# Editing a minibinder against a winged helix-turn-helix protein

A tyrosine on one of the target's strands offers a binder both an aromatic ring to lean on and a hydroxyl to hydrogen bond with. It belongs to a winged helix-turn-helix domain-containing protein from Kingella negevensis, where it shares the binding site with valines, threonines and several positively charged side chains.

The target, which may be one domain of the full protein: MESKLSPQNQEILAILQSGKPLTVYEMHIMGINGATARIRELRDMGYNIVSNKRKHINKHGRAVTTVIYTLGA

The starting minibinder, 91 residues long: SIIAEYKPAKIEAKQALAGKITSEKALDIILDELEDIQVLIEEFIEQIEAKSPSSRSKEEKENLAQLEEALSEIDIYIPIFERILKERFGQ

This is the structural model for those sequences.
Amino acid sequence: MESKLSPQNQEILAILQSGKPLTVYEMHIMGINGATARIRELRDMGYNIVSNKRKHINKHGRAVTTVIYTLGA
Amino acid sequence: SIIAEYKPAKIEAKQALAGKITSEKALDIILDELEDIQVLIEEFIEQIEAKSPSSRSKEEKENLAQLEEALSEIDIYIPIFERILKERFGQ
Repeated sequence: MESKLSPQNQEILAILQSGKPLTVYEMHIMGINGATARIRELRDMGYNIVSNKRKHINKHGRAVTTVIYTLGA
Repeated sequence: SIIAEYKPAKIEAKQALAGKITSEKALDIILDELEDIQVLIEEFIEQIEAKSPSSRSKEEKENLAQLEEALSEIDIYIPIFERILKERFGQ
């Protein structure tokens, strides 16, 4: 079976492999379409991408969660 | 688009609520996706709200309405999935 990383997946993986965290908002600013699908694809390829969560109250008083993706061991 | 990302997440959320998706891993992923989409919607709404209402295009008004509807749906889904994960899996 042949596995092939898209350019967007390669970009995400390079950042995560450098030890930097990523959020979907940051991936959106980078021009990545369907960031959640890209994370799922990388996980399906066997990369240990960890979801870290930070809860906060946004400017509208709503409780929201930011998902922060990192590459684990 | 944000709505295009939300459509498959909404389908998965509905399937999970119908009992068709039950694993902790799958439910965690659905919750992650809903939370991610919520952040994107709020950032987009913030950008539109920085403009005066009279300067909004017809397309921006239609997109805003679709995104606000999606946000109201996500506001319903997230607490349900949090409760499911807490009650079934001890999160």

All structures and outcomes here are computed, not measured at the bench.

The binder initially meets the target mostly through helix 2, whose Asp36 hydrogen bonds to that tyrosine, Tyr69. Helix 1 reaches the target's Gly34 and Arg40, and helix 3 reaches its Arg62. Every edit is made in the binder, and each mutant is compared with the parent, meaning the best design up to that point.

1. Glu35Phe makes the modelled interaction stronger. The glutamate on helix 2 forms a salt bridge with target Lys53 and rests against Thr65. Phenylalanine gives up the charge pairing but lies across the target's Lys53, Thr65 and Val67. Lysine has a long hydrocarbon stem beneath its charge, so these strand residues probably form a good seat for a bulky, uncharged side chain. This mutant becomes the parent.

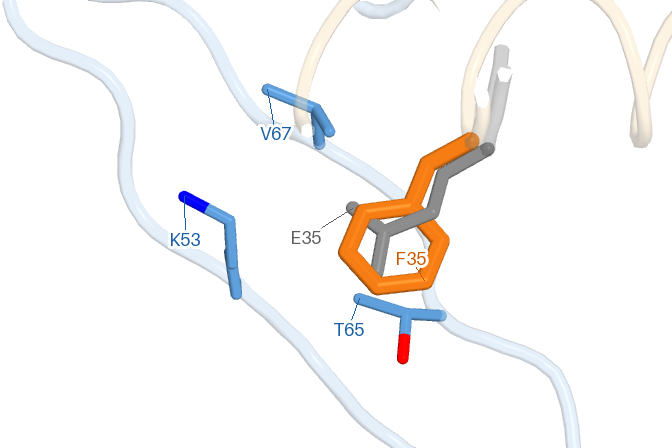
Glu35Phe beside target Lys53, Thr65 and Val67, with the old side chain in gray, the new one in orange and target residues in blue. These views use one predicted model apiece and draw its polar contacts as dashes; a bond that most other predictions lack is treated as absent in the text.

2. With Asp32Val, the modelled interaction gets much weaker. This helix 2 aspartate hydrogen bonds to target Ser51, pairs with Lys53 and touches Val67. Valine still meets Ser51 and Val67 but can make neither polar link. The binder's Asp28 picks up a salt bridge to Lys53, apparently too little to replace them. Asp32 stays.

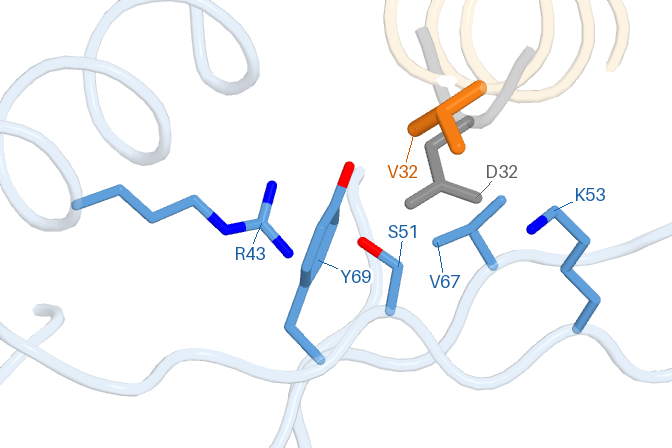
Asp32Val with target Arg43, Ser51, Lys53, Val67 and Tyr69.

3. Glu5Leu weakens the modelled interaction sharply. From helix 1, the parent's glutamate sits against Gly34 in a target loop and hydrogen bonds to its backbone. Leucine keeps the contact without the bond. A glycine presents little besides polar backbone, so a greasy side chain may be a poor neighbour for it. The edit is dropped.

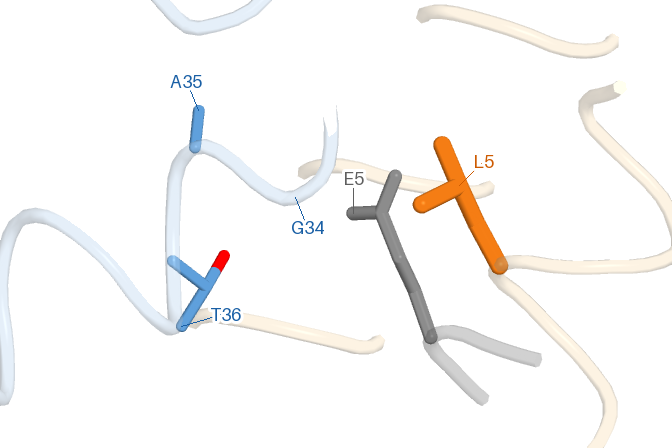
Glu5Leu near target Gly34, Ala35 and Thr36.

4. Glu43Tyr gives a stronger modelled interaction. Where the helix 2 glutamate touches only target Tyr25, the new ring reaches both Tyr25 and His28. Nearby, binder Val39 settles against target Val24, and binder Phe44 against His28. An aromatic side chain plausibly suits this ring-bearing target helix and helps its neighbours fit more closely. The parent now carries Phe35 and Tyr43.

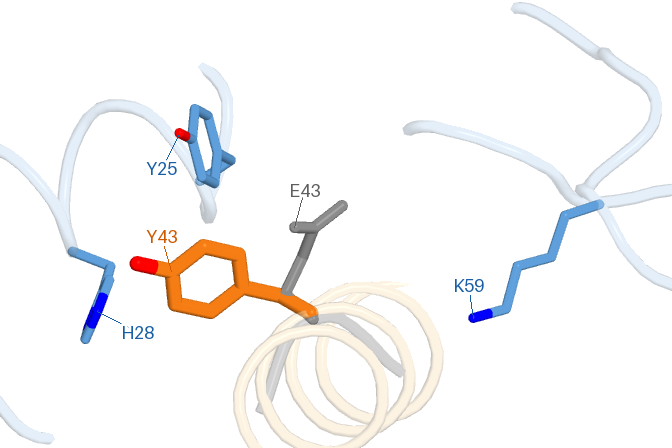
Glu43Tyr alongside target Tyr25, His28 and Lys59.

5. Phe35Ala leaves the modelled interaction weaker. The ring covers target Lys53, Thr65 and Val67, whereas alanine only grazes the last two. Being uncharged is evidently not enough at this position, and the side chain seems to need the length to reach the strand surface. The parent keeps Phe35.

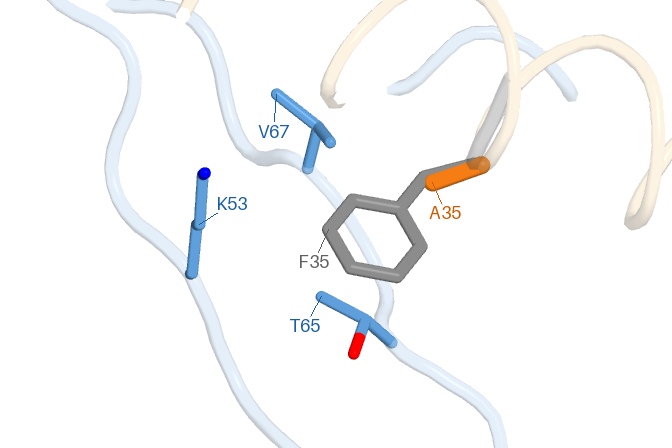
Phe35Ala facing target Lys53, Thr65 and Val67.

6. After Leu40Thr, the modelled interaction is weaker. Leucine on helix 2 nestles against target Val24 and His28; threonine adds a hydrogen bond to His28 but lets go of Val24. Among other shifts, binder Val39 moves from target Val24 to Tyr25, and binder Glu5 and Glu42 lose their hydrogen bonds to target Gly34 and Asn58. Nonpolar cover for Val24 may be worth more than the new bond, and Leu40 remains.

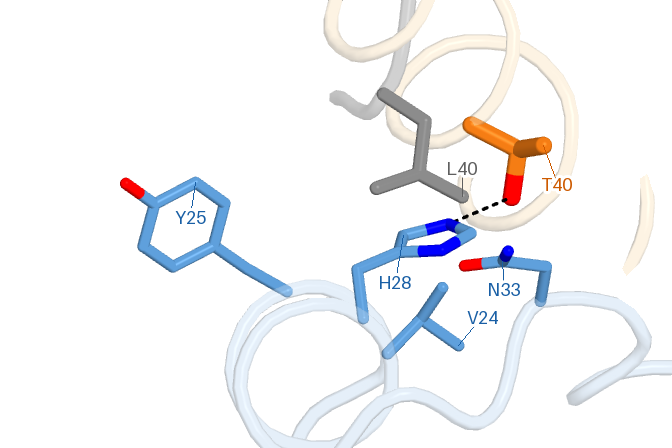
Leu40Thr among target Val24, Tyr25, His28 and Asn33.

7. Glu49His leaves the modelled interaction about the same. Neither side chain makes lasting contact with the target from this spot late in helix 2. Binder Glu42 loses its hydrogen bond to target Asn58, and binder Glu46 stops lying against Lys59, which suggests that those particular loop contacts contribute little. The edit is not carried forward.

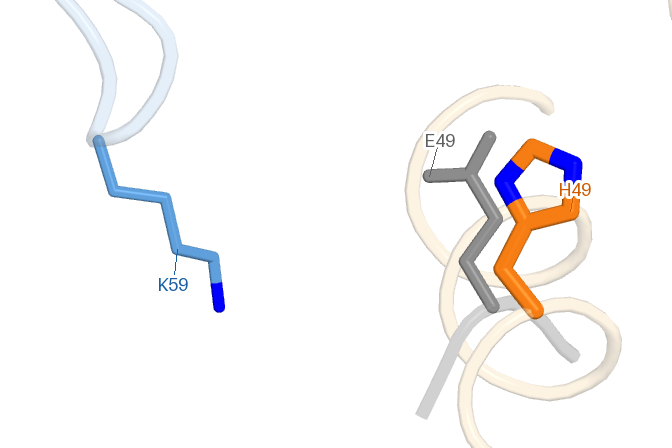
Glu49His shown with target Lys59.

8. Phe35Tyr makes no real difference to the modelled interaction. Tyrosine spans the same target residues as phenylalanine: Lys53, Thr65 and Val67. Its added hydroxyl finds no steady hydrogen bond there, so the shared ring presumably does the work in both. The parent is unchanged.

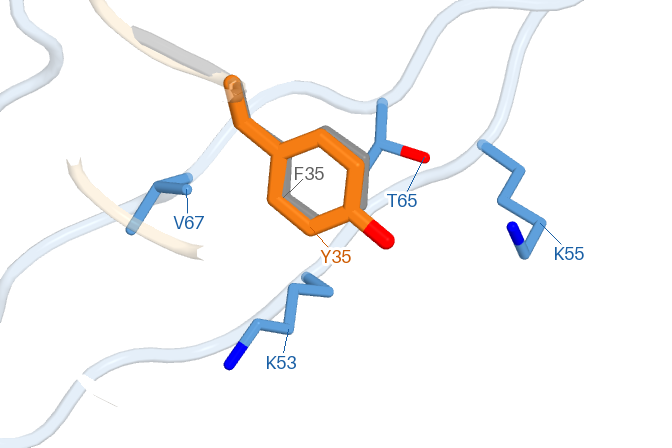
Phe35Tyr with target Lys53, Lys55, Thr65 and Val67.

9. With Asp36Ala, the modelled interaction gets weaker. The aspartate sits midway along helix 2, surrounded by target Val24, Thr36, Val67 and Tyr69, and accepts a hydrogen bond from the tyrosine. Alanine touches only the valines. Binder Asp32 and Phe35 also slip off Val67, and binder Val39 off Val24, so the aspartate may help seat this whole stretch of helix. It is retained.

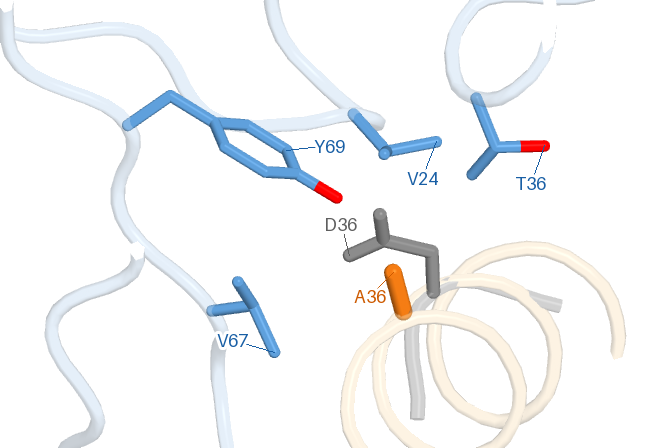
Asp36Ala amid target Val24, Thr36, Val67 and Tyr69.

10. Ala9Leu + Glu33Asp strengthens the modelled interaction. On helix 1, Ala9 has no steady partner, while leucine just brushes target Arg40. On helix 2, the shorter Asp33 keeps the glutamate's salt bridge to Arg40 and its contact with target Thr36. Binder Glu42 loses its hydrogen bond to target Asn58. These small changes do not clearly explain the gain, and neither edit can be credited alone. Both pass into the parent.

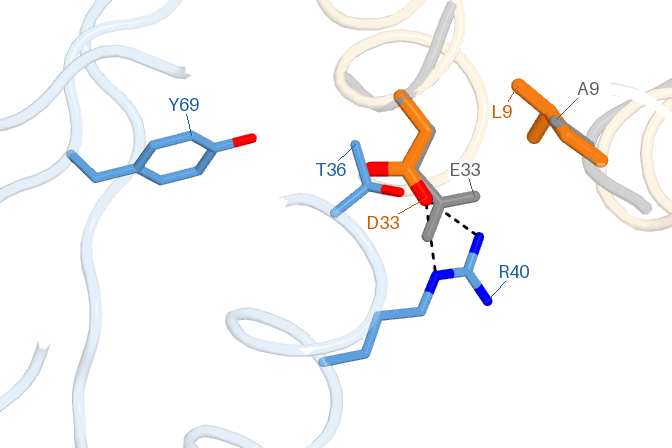
Ala9Leu + Glu33Asp near target Thr36, Arg40 and Tyr69.

11. For Phe44Met + Asp75Ser, the modelled interaction holds about level. Phe44 on helix 2 leans on target His28, which methionine only skims. On helix 3, serine gives up the aspartate's salt bridge to target Arg62. Both contacts look dispensable, although the edits are tested only as a pair. Neither is adopted.

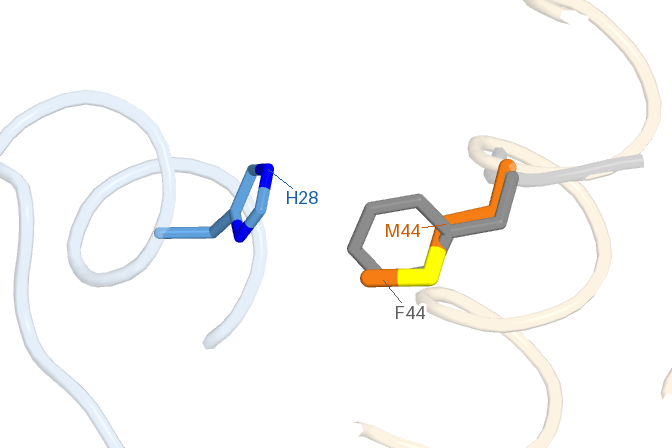
Phe44Met next to target His28.

12. Asp33Leu + Glu82Lys makes the modelled interaction far weaker. Leucine stays against target Thr36 but cannot form the salt bridge with Arg40, and binder Ile29 and Val39 lose touch with target Arg40 and Val24, respectively. On helix 3, the charge reversal removes a faint contact with target Lys55. The lost salt bridge is the likelier cause, but adding a lysine near a positive surface could also hurt, and this mutant cannot separate the two. Both edits are discarded.

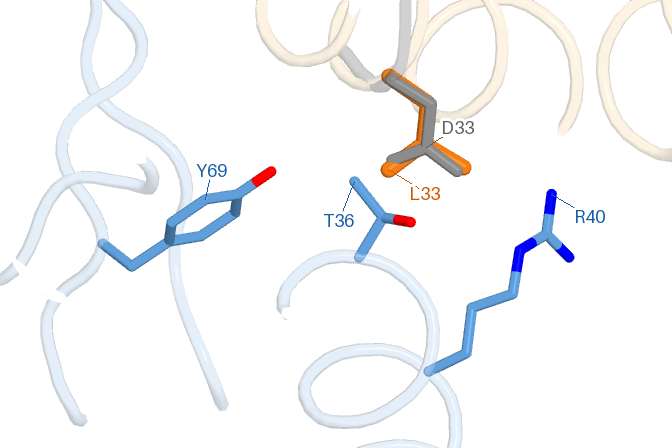
Asp33Leu with target Thr36, Arg40 and Tyr69.

13. Asp36His yields a weaker modelled interaction. Like aspartate, histidine hydrogen bonds to target Tyr69 and contacts Val24 and Thr36. It misses target Val67, however, as do binder Asp32 and Phe35, while binder Glu5 shifts its hydrogen bonding from target Gly34 to Ala35 and Thr36. A bond to the tyrosine is therefore not sufficient, and aspartate's compact shape or negative charge probably matters too. The parent stands.

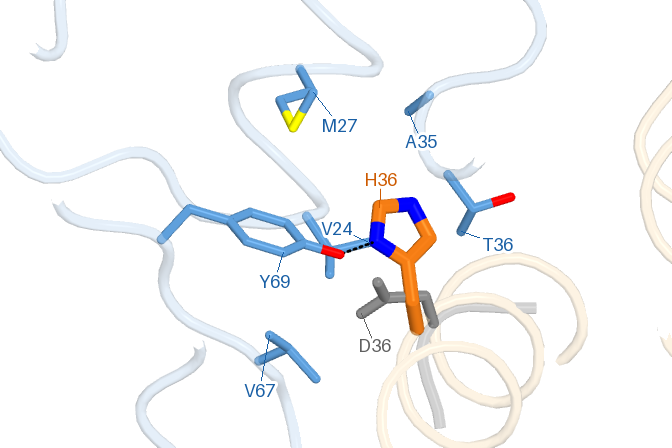
Asp36His among target Val24, Met27, Ala35, Thr36, Val67 and Tyr69.

14. Phe35Met keeps the modelled interaction roughly where it is. The flexible methionine covers target Lys53, Thr65 and Val67 as the ring does, and binder Glu42 regains its hydrogen bond to target Asn58. This patch does not appear to require an aromatic residue. With no clear gain, Phe35 stays.

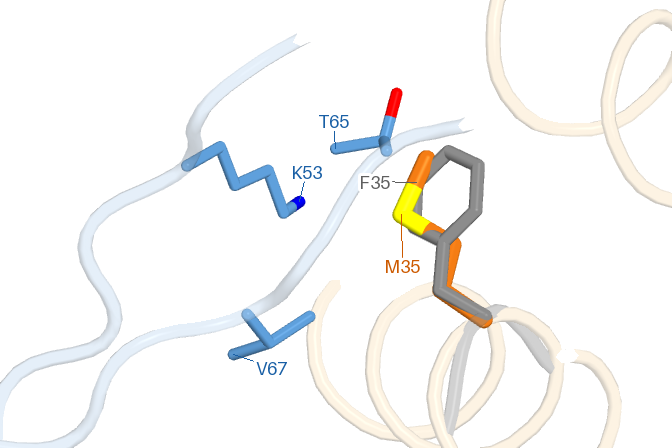
Phe35Met beside target Lys53, Thr65 and Val67.

15. With Asp32Tyr, the modelled interaction weakens. Tyrosine lies against all of the aspartate's target partners, Ser51, Lys53 and Val67, but forms neither the hydrogen bond nor the salt bridge. Its broader contact may be why it costs less than valine, yet both results point to a preference for the carboxylate. The edit is set aside.

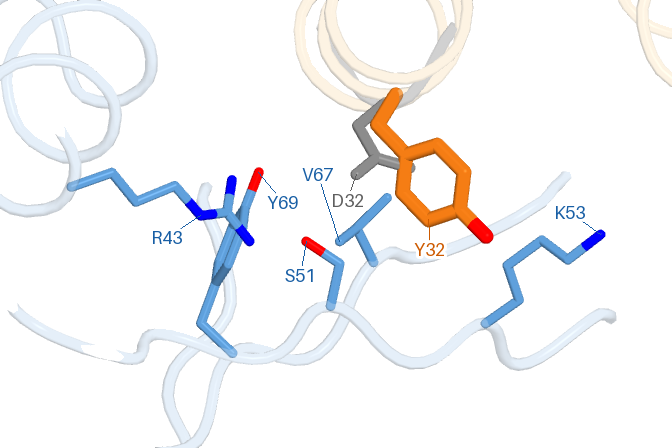
Asp32Tyr facing target Arg43, Ser51, Lys53, Val67 and Tyr69.

16. Phe35His has little effect on the modelled interaction. Histidine keeps phenylalanine's contacts with target Thr65 and Val67 while dropping the one with Lys53. Taken with the other variants here, this suggests that covering Thr65 and Val67 is the main job of position 35. The parent continues with phenylalanine.

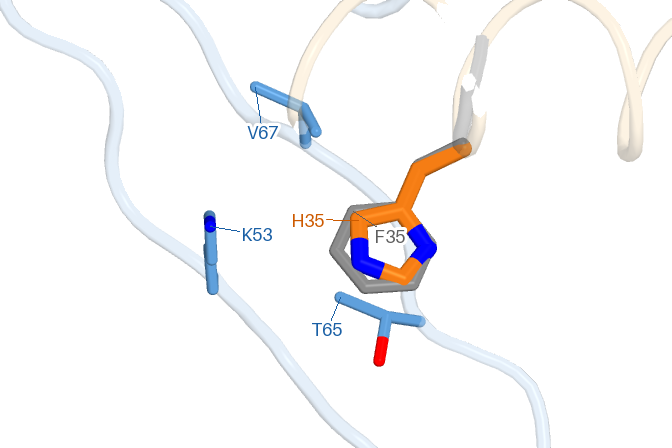
Phe35His alongside target Lys53, Thr65 and Val67.

17. Under Ser23Thr + Glu59Ala, the modelled interaction is essentially unchanged. Position 23 lies in a binder loop and position 59 on helix 3, and neither engages the target before or after. A neutral result fits their place outside the interface, and neither edit is kept.

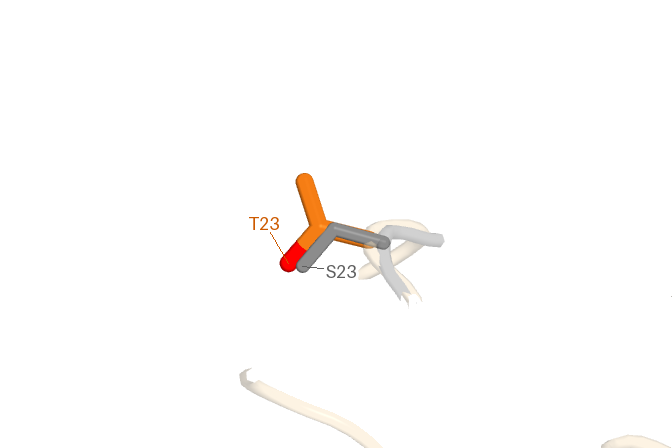
Ser23Thr, with no target residue near enough to be drawn.

18. Asp36Leu greatly weakens the modelled interaction. Leucine is branched like aspartate and touches target Val24, Ala35, Thr36 and Tyr69, but the hydrogen bond to Tyr69 and the contact with Val67 are gone. Binder Asp32 also leaves Val67, while binder Ile37 meets target Thr36. Pressing a bulkier, nonpolar group against the tyrosine's hydroxyl could explain why leucine fares worse than alanine. Asp36 remains in the parent.

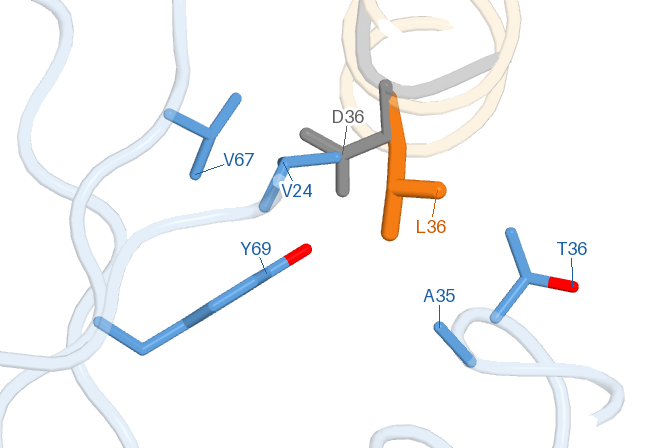
Asp36Leu amid target Val24, Ala35, Thr36, Val67 and Tyr69.

19. Glu5Asp leaves the modelled interaction much as it is. The shorter acid loses the hydrogen bond to the backbone of target Gly34 and hardly reaches that residue. Since leucine loses the same bond at a large cost, the bond alone cannot account for that result. Negative charge or polarity near this loop is more likely what counts. The parent keeps Glu5.

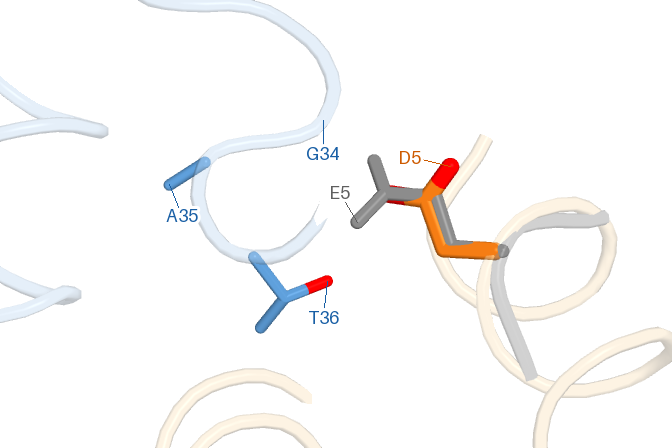
Glu5Asp near target Gly34, Ala35 and Thr36.

The best design overall is mutant 10, which differs from the start by Ala9Leu + Glu33Asp + Glu35Phe + Glu43Tyr. Its modelled interaction is far stronger than that of the starting design, and its interface is predicted with confidence.

Its sequence: SIIAEYKPLKIEAKQALAGKITSEKALDIILDDLFDIQVLIEYFIEQIEAKSPSSRSKEEKENLAQLEEALSEIDIYIPIFERILKERFGQ

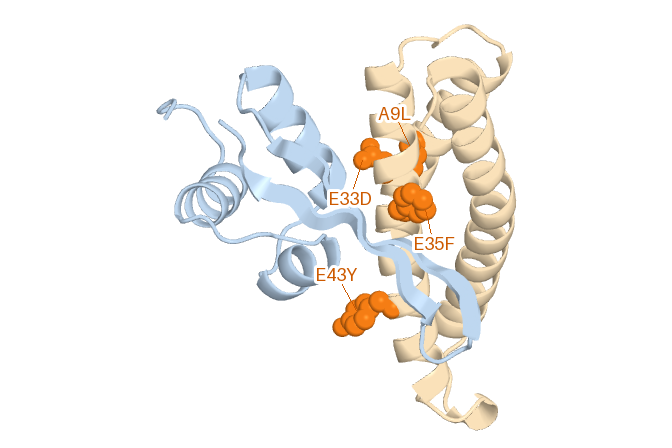
The whole final complex, with the target in pale blue, the binder in pale orange and the side chains that differ from the start as orange spheres.

Against this target, the predictions favor a helix 2 that interleaves well-placed acids with larger, uncharged side chains. Aspartate beats every alternative tried at binder position 32, facing target Ser51 and Lys53, and at position 36, facing Tyr69. An acid at position 33, paired with target Arg40, also looks valuable, although the evidence for it and for binder Leu9 comes only from double edits. On helix 1, either acid serves at position 5.

Among those acids, the models reward surface coverage. Binder position 35 does about equally well with phenylalanine, tyrosine, methionine or histidine over target Thr65 and Val67. Leucine at 40 and tyrosine at 43 suit the target helix bearing Val24, Tyr25 and His28. Binder positions 23, 44, 49, 59 and 75 tolerate the changes tried.

The predictions argue against shrinking position 35 to alanine or position 40 to threonine, and against glutamate at 35 or 43. Above all, they disfavor putting valine or leucine in place of the acids at binder positions 5, 32, 33 and 36, since every one of the largest predicted losses includes such a swap.